# Shaping a minibinder against KtrA

The starting design is a 77-residue minibinder that lays its second and third helices across strands and neighbouring loops of the potassium uptake protein KtrA from an unclassified Spiroplasma. All structures and binding changes here are computed, and none has been checked by measurement.

Target sequence: MAKKKKTFAIIGANNLGISIARELDKKKQLVNLFDINEDKLNLYMDEFEFVEGIIADCTIKRTLEKNGVGQFDSVIVCMGSNINSSLTVTLNLIDLGIDNFLVQTNDDKHKRMLLALGLKETQIIIPNEISGKLIATKSLFDIDVDVQSIDDEYIFVKLDLLEETNFDKTIQDNNLAANKEFTIVQIRRDGKIIIPDEYTMLKEKDLLYIFAKNTIINDLVLKICGVA

Starting binder: NEEEEEEEIEELIEIIEFLLPILIEIFPNNEDVQEIVELVIQWIQVKQKRGKKPQKAALELILGFLEKRLKKSLENN

This is the structural model for those sequences.
């Protein structure tokens, strides 16, 4: 099926707002990026093909109405450290009967205020929590896994052999022989490439190149890298 | 039977070898795609040089990966 184009309103051109706009622009989605600061918008607009910058003070309810913010498929409030402006914009969206919006926060008090206004937890995005989980996972396991591949049915991963129960045993003896869920296609050892078979002996710190179904990646990480 | 499985393996290799250059043409500047394509080509060539065919399950898994990436690319293009 062809993917439908959607329309997005991003309120606030902070680092998160720009990052979201870049991803949506790559996906050829129509975006209006709102910010009160013209110079800030002008800094980024040359890189965009599908993103239009709108100079507006969205803390003013009439400004949201005039710009048709309620007609967008999705509204994203990215006013991070400006809690008062974020709350004011949120209240304006609620007053206008707009309910298809997300709000950024990294502040616990801000989150509690948004919940008190009646937002659902699913409307509140905490980028530091998401980033923290990702960074910790990459650091703990030395995994070269692209976050975008989490949603894919099939992935390609590089895993270090760190679980000592695997050392000095063949791929077959380790129960790592190719199957319908994963296959080891390459081993990098001491800067050299080994194309393995089921009788290839595994050694400590071997870097294993693996095609796998996403459903078993956690089991593979545990088996190959061990419990952190 | 064994002869039918060998024919299926050869057909899977042919399909994979057909798809790999298409993936390169679609993603000409993607280093991850280039690494994957080179790795699969090398894996197939080494297996054939040793006189051992790649396992059918491994080929099916790799084919599934390649088809999903190509389909996703064509939908987003």
């Amino acid at each position: 099926m062809a993917k439908k184009k959607k329309t997005f309103a991003i309120i606030g051109a902070n680092n998160l707002g720009i990052s979201i706009a870049r991803e949506l622009d790559k996906k050829k989605q129509l975006v209006n990026l709102f910010d009160i600061n013209e110079d800030k918008l002008n800094l980024y607009m040359d890189e965009f093909e599908f993103v239009e910058g709108i100079i507006a003070d969205c803390t003013i309810k009439r400004t949201l109405e005039k710009n048709g913010v309620g007609q967008f498929d999705s509204v994203i409030v990215c006013m991070g450290s400006n809690i008062n402006s974020s709350l004011t914009v949120t209240l304006n969206l609620i007053d206008l009967g707009i309910d298809n919006f997300l709000v950024q926060t990294n502040d616990d008090k801000h989150k509690r205020m948004l919940l008190a206004l009646g937002l659902k937890e699913t409307q509140i995005i905490i980028p530091n929590e998401i980033s923290g989980k990702l960074i910790a996972t990459k650091s703990l396991f030395d995994i070269d896994v692209d976050v975008q591949s989490i949603d894919d049915e099939y992935i390609f991963v590089k895993l270090d052999l760190l679980e000592e129960t695997n050392f000095d045993k063949t791929i077959q003896d380790n129960n790592l022989a190719a199957n319908k869920e994963f296959t080891i296609v390459q081993i990098r050892r001491d800067g050299k490439i080994i194309i393995p078979d089921e009788y290839t002996m595994l050694k400590e710190k071997d870097l294993l190149y693996i095609f796998a179904k996403n459903t078993i990646i956690n089991d593979l990480v545990l088996k190959i890298c061990g419990v952190a | 039977n064994e002869e039918e499985e060998e024919e299926e393996i050869e057909e899977l290799i042919e399909i994979i070898e057909f798809l790999l250059p298409i993936l390169i043409e679609i993603f000409p500047n993607n280093e991850d795609v280039q690494e994957i394509v080179e790795l699969v080509i090398q894996w197939i060539q080494v297996k054939q040089k040793r006189g051992k065919k790649p396992q059918k399950a491994a080929l099916e898994l790799i084919l599934g990966f390649l088809e999903k990436r190509l389909k996703k690319s064509l939908e987003n293009n």

Residues numbered up to 77 below belong to the binder, and higher numbers to the target. On helix 2, I36, L39 and V40 cover a patch around target F156 and F211, W43 meets V185, and Q42 and V46 rest against I195. On helix 3, L61 nestles between Y154 and the stretch from K180 to T183, while F65 lies against Y154, I155, F156 and F211. Salt bridges border this largely hydrophobic centre.

## Round 1

What is your call on G64→E + F65→I: keep, cut, or indifferent?

Prediction: Cut; binding worsens greatly, and the binder has no reliable placement. Isoleucine removes the ring that lies against target Y154, F156 and F211, while glutamate adds bulk and charge where glycine only grazes Y154. Either could be responsible. The starting design remains the running best.

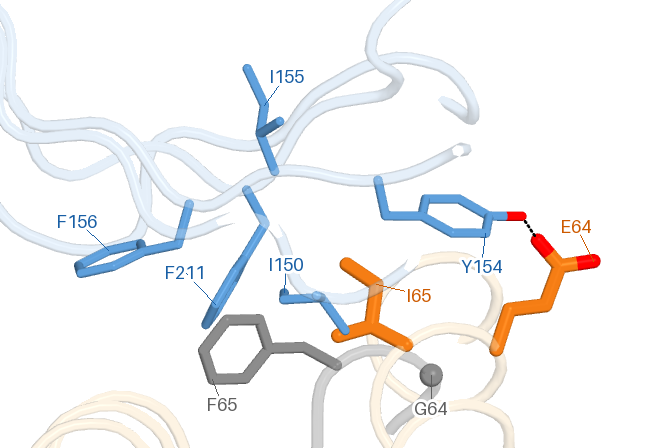
F65→I + G64→E near target Y154, F156 and F211, with old side chains gray, new ones orange and target residues blue. Only one of the repeated predictions is pictured each time, with dashes for its possible hydrogen bonds; the text counts only contacts that most of the models share.

## Round 2

Which label fits K52→R + I62→S + F65→V + K68→W: beneficial, detrimental, or neutral?

Prediction: Strongly detrimental, with no dependable bound arrangement. Serine and valine offer less hydrophobic surface to target F211, and tryptophan cannot replace the salt bridge from K68 to E153. These losses plausibly add up.

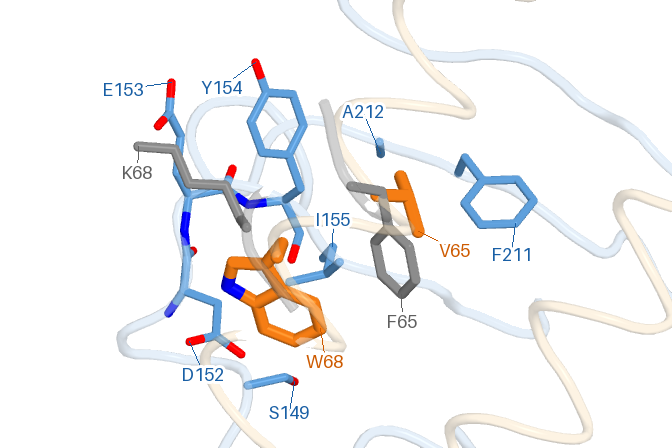
F65→V + K68→W laid onto the earlier pose, near target E153, Y154 and F211.

## Round 3

Is Q42→Y + W43→Y + R50→K + F65→M likely to make the binder stickier?

Prediction: No, likely less sticky. The pose shifts, and M65 keeps target Y154 and F211 but loses I155 and F156. K50 lacks arginine's hydrogen bond to the I195 backbone, and R69 loses its bridge to D152. New contacts, including Y42 with I193 and Y43 with I195, apparently fail to compensate.

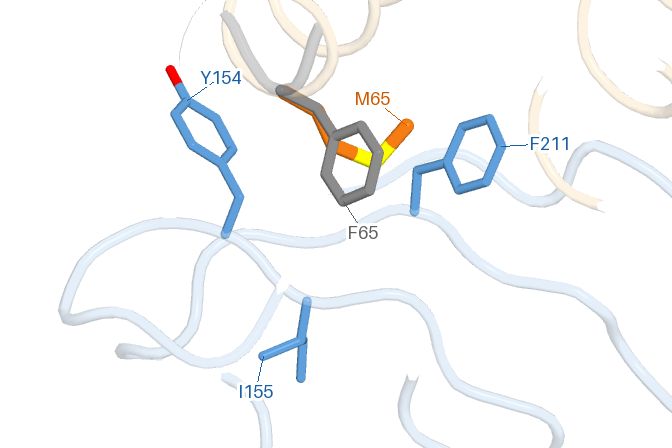
F65→M near target Y154, I155 and F211, with the old binder laid onto the new pose.

## Round 4

Would you expect E35→R + I36→Y + I62→L + F65→Y to destabilise the complex?

Prediction: Yes, severely, and no convincing pose emerges. Arginine puts a positive charge where E35 pairs with target K158, suggesting repulsion. The other mutations all reshape side chains touching F211 and may crowd it, but their effects cannot be separated.

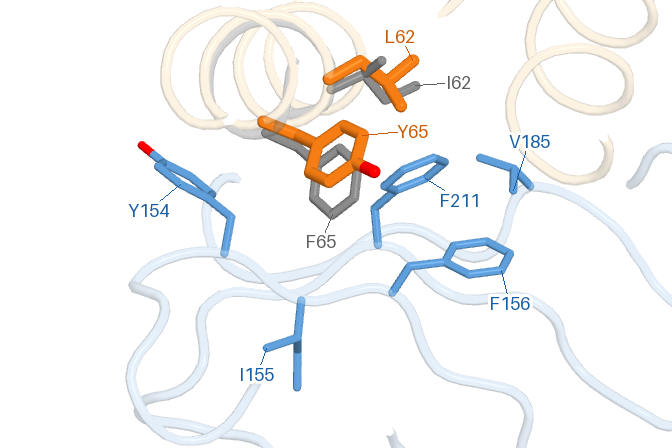
F65→Y + I62→L laid onto the earlier pose, near target Y154, F156 and F211.

## Round 5

Put plainly, does R50→W + I62→W + G64→Y + K72→N help or harm binding?

Prediction: It harms binding greatly, leaving the binder's position uncertain. Large rings at 62 and 64 may not fit beside target F211 and Y154. The design also gives up the arginine that bonds to the I195 backbone and the lysine that pairs with D152.

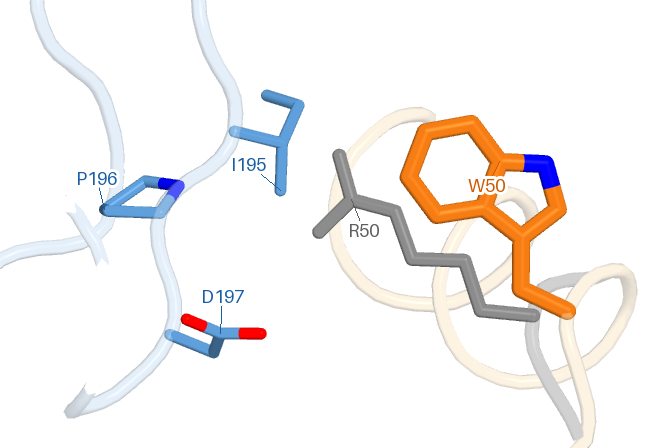
R50→W laid onto the earlier pose, near target I195, P196 and D197.

## Round 6

Keep, cut, or indifferent: how would you call D32→K + Q55→P + F65→Y + K68→R?

Prediction: Keep; binding improves, and this becomes the running best. D32 has no lasting partner, whereas K32 reaches target D144, where a positive charge should be more welcome. P55 turns a glancing contact with A178 into packing and may stiffen the binder's loop. Y65 preserves the ring's contacts, and R68 bridges to D152 instead of E153. The gain belongs to the whole set, and comes despite lost bridges from K52 to D197 and R69 to D152.

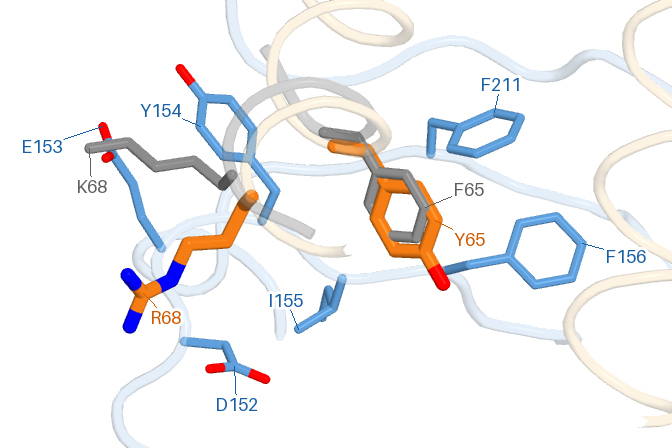
F65→Y + K68→R near target D152, E153, Y154 and F156.

## Round 7

Is L61→H + G64→A beneficial, detrimental, or neutral?

Prediction: Strongly detrimental. H61 gains a hydrogen bond to the target K180 backbone but loses T183, while A64 settles against Y154. Elsewhere, Q42 leaves I195 and A57 leaves K180. Burying a polar ring in leucine's place may cost more than the new bond repays.

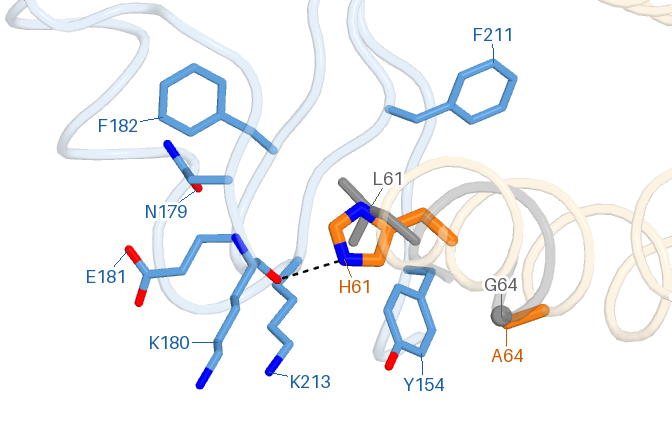
L61→H + G64→A near target Y154, K180 and F182.

## Round 8

Should K52→Q + A57→D make the binder stickier toward KtrA?

Prediction: Yes, likely stickier, and both mutations join the running best. K52 by now only skims target Y199, whereas Q52 hydrogen-bonds to D197. D57 keeps alanine's contacts with N179 and K180, and its negative charge may suit that lysine, although no salt bridge appears. W43 also gains contact with I195.

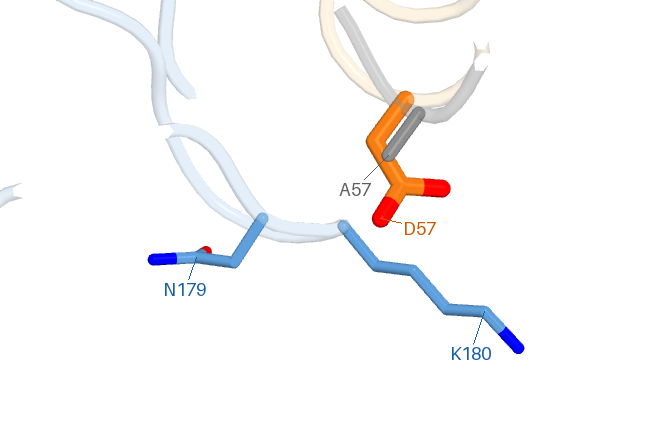
A57→D beside target N179 and K180.

## Round 9

Would you expect V40→I + V46→I + R69→G + K72→N to destabilise the complex?

Prediction: Yes, the complex is likely destabilised. The pose shifts, though the larger isoleucines retain target F211 and I195. Glycine removes the salt bridge that R69 now makes with D146 and may loosen helix 3. A new hydrogen bond from N72 to D152 seems insufficient compensation.

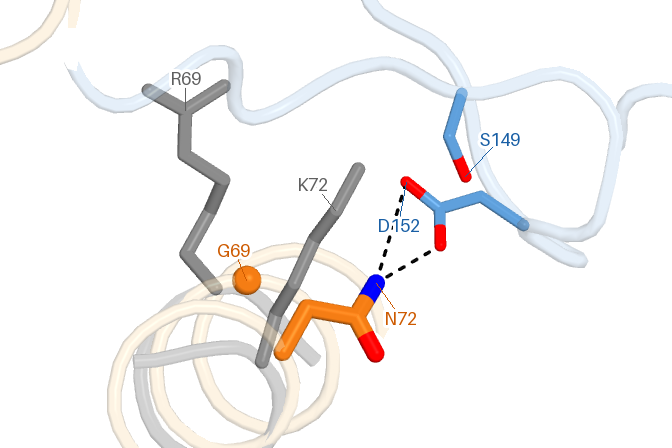
K72→N + R69→G near target S149 and D152, with the old binder laid onto the new pose.

## Round 10

Does L61→V + K72→R help or harm binding?

Prediction: It harms binding. V61 touches target F211 but no longer reaches E181, F182 or T183. R72 gains a salt bridge to D152 and I62 picks up T183, so the shorter side chain at 61 is the likelier cause.

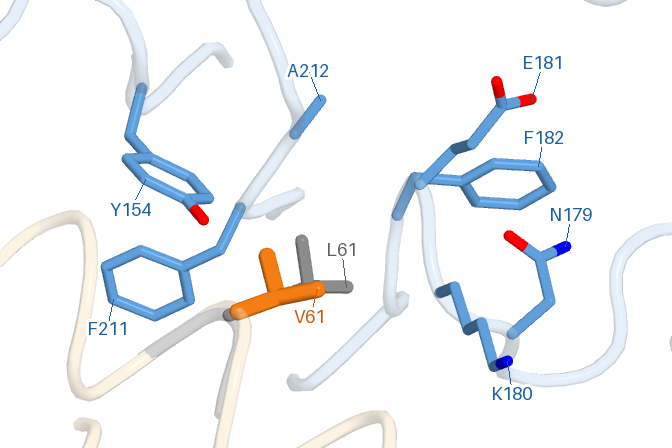
L61→V near target Y154, E181, F182 and F211, with the old binder laid onto the new pose.

## Round 11

What is your call on K47→Y + I62→V: keep, cut, or indifferent?

Prediction: Indifferent; binding is about flat. Y47 preserves the hydrogen bond to the target P196 backbone and adds contact with I195, while V62 still meets F211. W43 loses I195 and Q52 loses its bond to D197, so gains and losses may cancel. Neither mutation is carried forward.

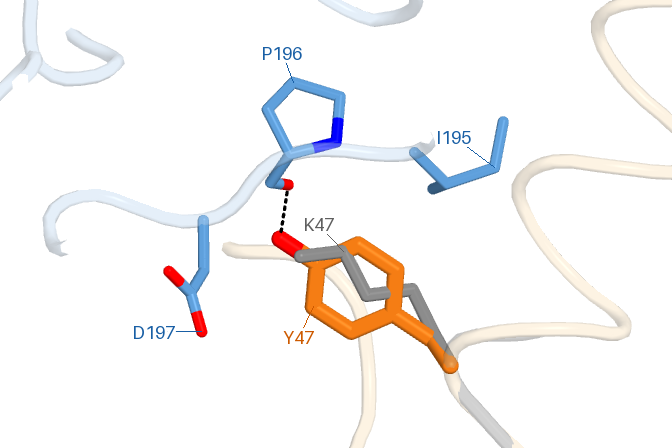
K47→Y beside target I195, P196 and D197.

## Round 12

Which label suits L61→F + Y65→M: beneficial, detrimental, or neutral?

Prediction: Strongly detrimental. F61 trades target T183 for F211, and methionine at 65 again misses I155 and F156. The binder shifts, separating L39 from V185, P55 from A178 and I62 from F211, despite some gains elsewhere. Both replacements are hydrophobic, which suggests that shape matters here too.

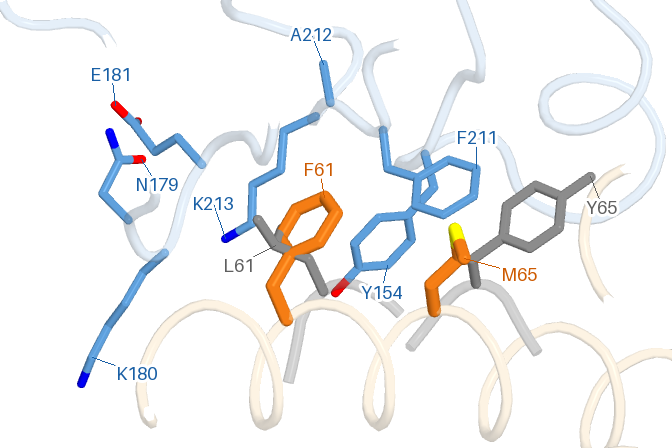
L61→F + Y65→M near target Y154, K180 and F211.

## Round 13

Is L39→P + W43→I likely to make the binder stickier?

Prediction: No, likely far less sticky. P39 loses target F156 and V185, I43 loses I195, and the bond from Q52 to D197 disappears. Besides covering less of the sheet, proline lacks a backbone hydrogen-bond donor and probably strains helix 2.

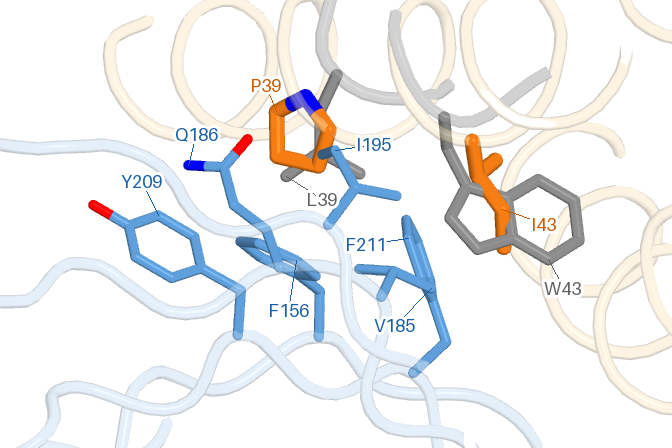
L39→P + W43→I near target F156, V185, I195 and Y209.

## Round 14

Would K32→L + V46→L + D57→Y + R68→H be expected to destabilise the complex?

Prediction: Yes, severely. L32 touches target D146 and F156 but cannot form the salt bridge that K32 now makes with D146. H68 likewise gives up the bridge to D152. L46 and Y57 keep their neighbours, while Q42 loses I195 and Q52 its bond to D197. Lost charge pairing is a plausible explanation.

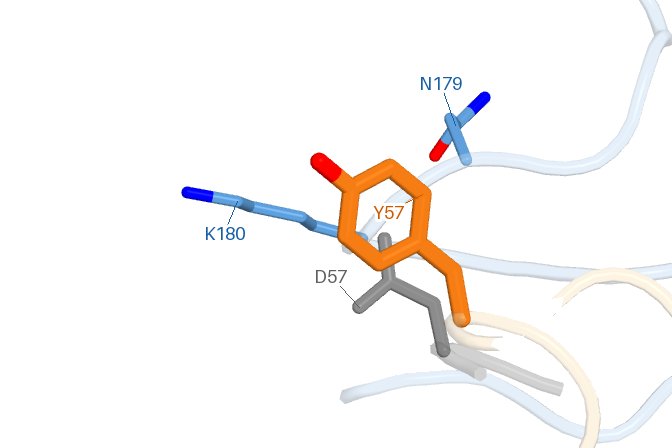
D57→Y beside target N179 and K180.

## Round 15

In plain terms, does V40→L + Q42→E + K47→R + R68→A help or harm binding?

Prediction: It harms binding. A68 touches target Y154 but forfeits the D152 bridge, and R47 swaps the P196 backbone bond for a bridge to E198. L40 and E42 retain their partners. As the pose shifts, R50 pairs with D197 and W43 moves from I195 to A178 and T183, but L39 loses V185 and A58 loses T183. The exchange appears unfavourable overall.

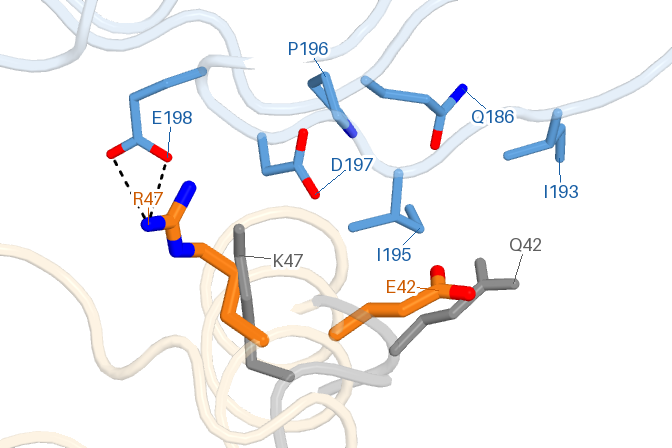
K47→R + Q42→E near target I195, P196, D197 and E198.

## Round 16

Keep, cut, or indifferent: where does E35→K + D57→L + L61→A + R69→E fall?

Prediction: Cut; binding worsens greatly, with no trustworthy pose. Alanine probably leaves much of the space around position 61 empty. The charge reversals would also set K35 against target K158 and E69 against D146, turning attraction into repulsion.

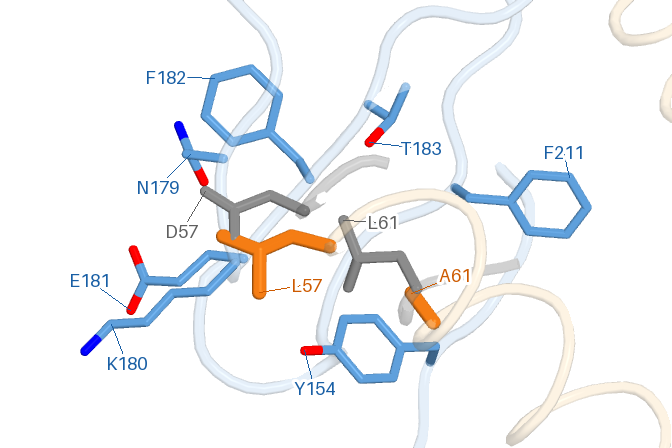
L61→A + D57→L near target Y154, N179, K180 and F182.

## Round 17

Would you label I36→L + L39→K + Q42→S + W43→R beneficial, detrimental, or neutral?

Prediction: Strongly detrimental; the binder cannot be placed with any certainty. L39 and W43 normally cover hydrophobic surface that includes target F156, V185 and I195. Burying lysine and arginine there is probably costly, though the mutations at 36 and 42 may contribute.

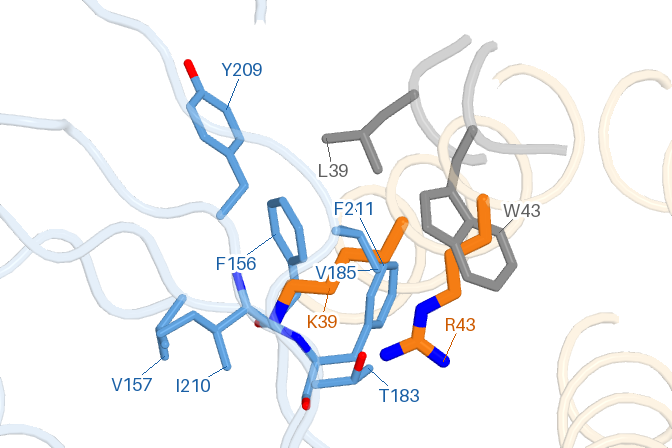
L39→K + W43→R laid onto the earlier pose, near target F156, V185 and Y209.

## What KtrA wants from a binder

The overall best comes from round 8 and carries D32→K + K52→Q + Q55→P + A57→D + F65→Y + K68→R. It is predicted to bind far better than the start, with a confidently modelled interface.

Final binder: NEEEEEEEIEELIEIIEFLLPILIEIFPNNEKVQEIVELVIQWIQVKQKRGQKPPKDALELILGYLERRLKKSLENN

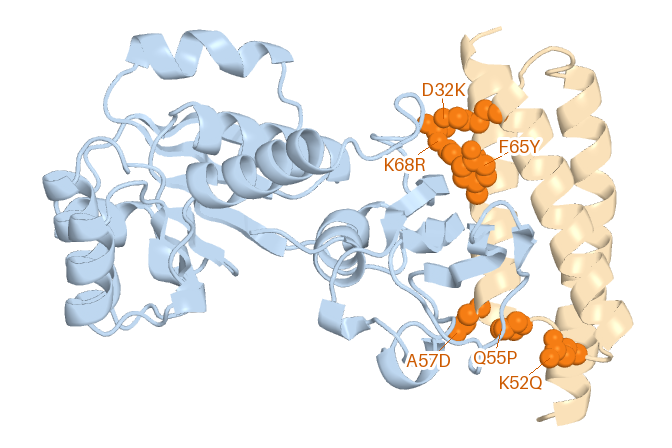
The whole final complex, with the target pale blue, the binder pale orange and side chains that differ from the start as orange spheres.

Because every round combines mutations, preferences at single positions are inferences. The predictions favour a closely fitted hydrophobic centre. On helix 3, that means leucine at 61, between target Y154 and K180 to T183, and tyrosine or phenylalanine at 65 to reach I155 and F156. On helix 2, I36, L39, V40 and W43 cover the surface around F156, V185 and F211.

Around that centre, the predictions favour complementary charges: K32 and R69 facing target D146, R68 facing D152, and E35 facing K158. The target loop from I195 to D197 suits hydrogen-bond donors at binder positions 47, 50 and 52, while P55 and D57 fit alongside A178 to K180. Tyrosine at 47 and valine at 62 are tolerated together.

Designs fare worse in the predictions when they make position 61 smaller, aromatic or polar, remove the ring at 65, put proline or charge into the hydrophobic face of helix 2, or reverse the paired charges. An extra hydrogen bond or salt bridge does not rescue the designs that disturb this central packing.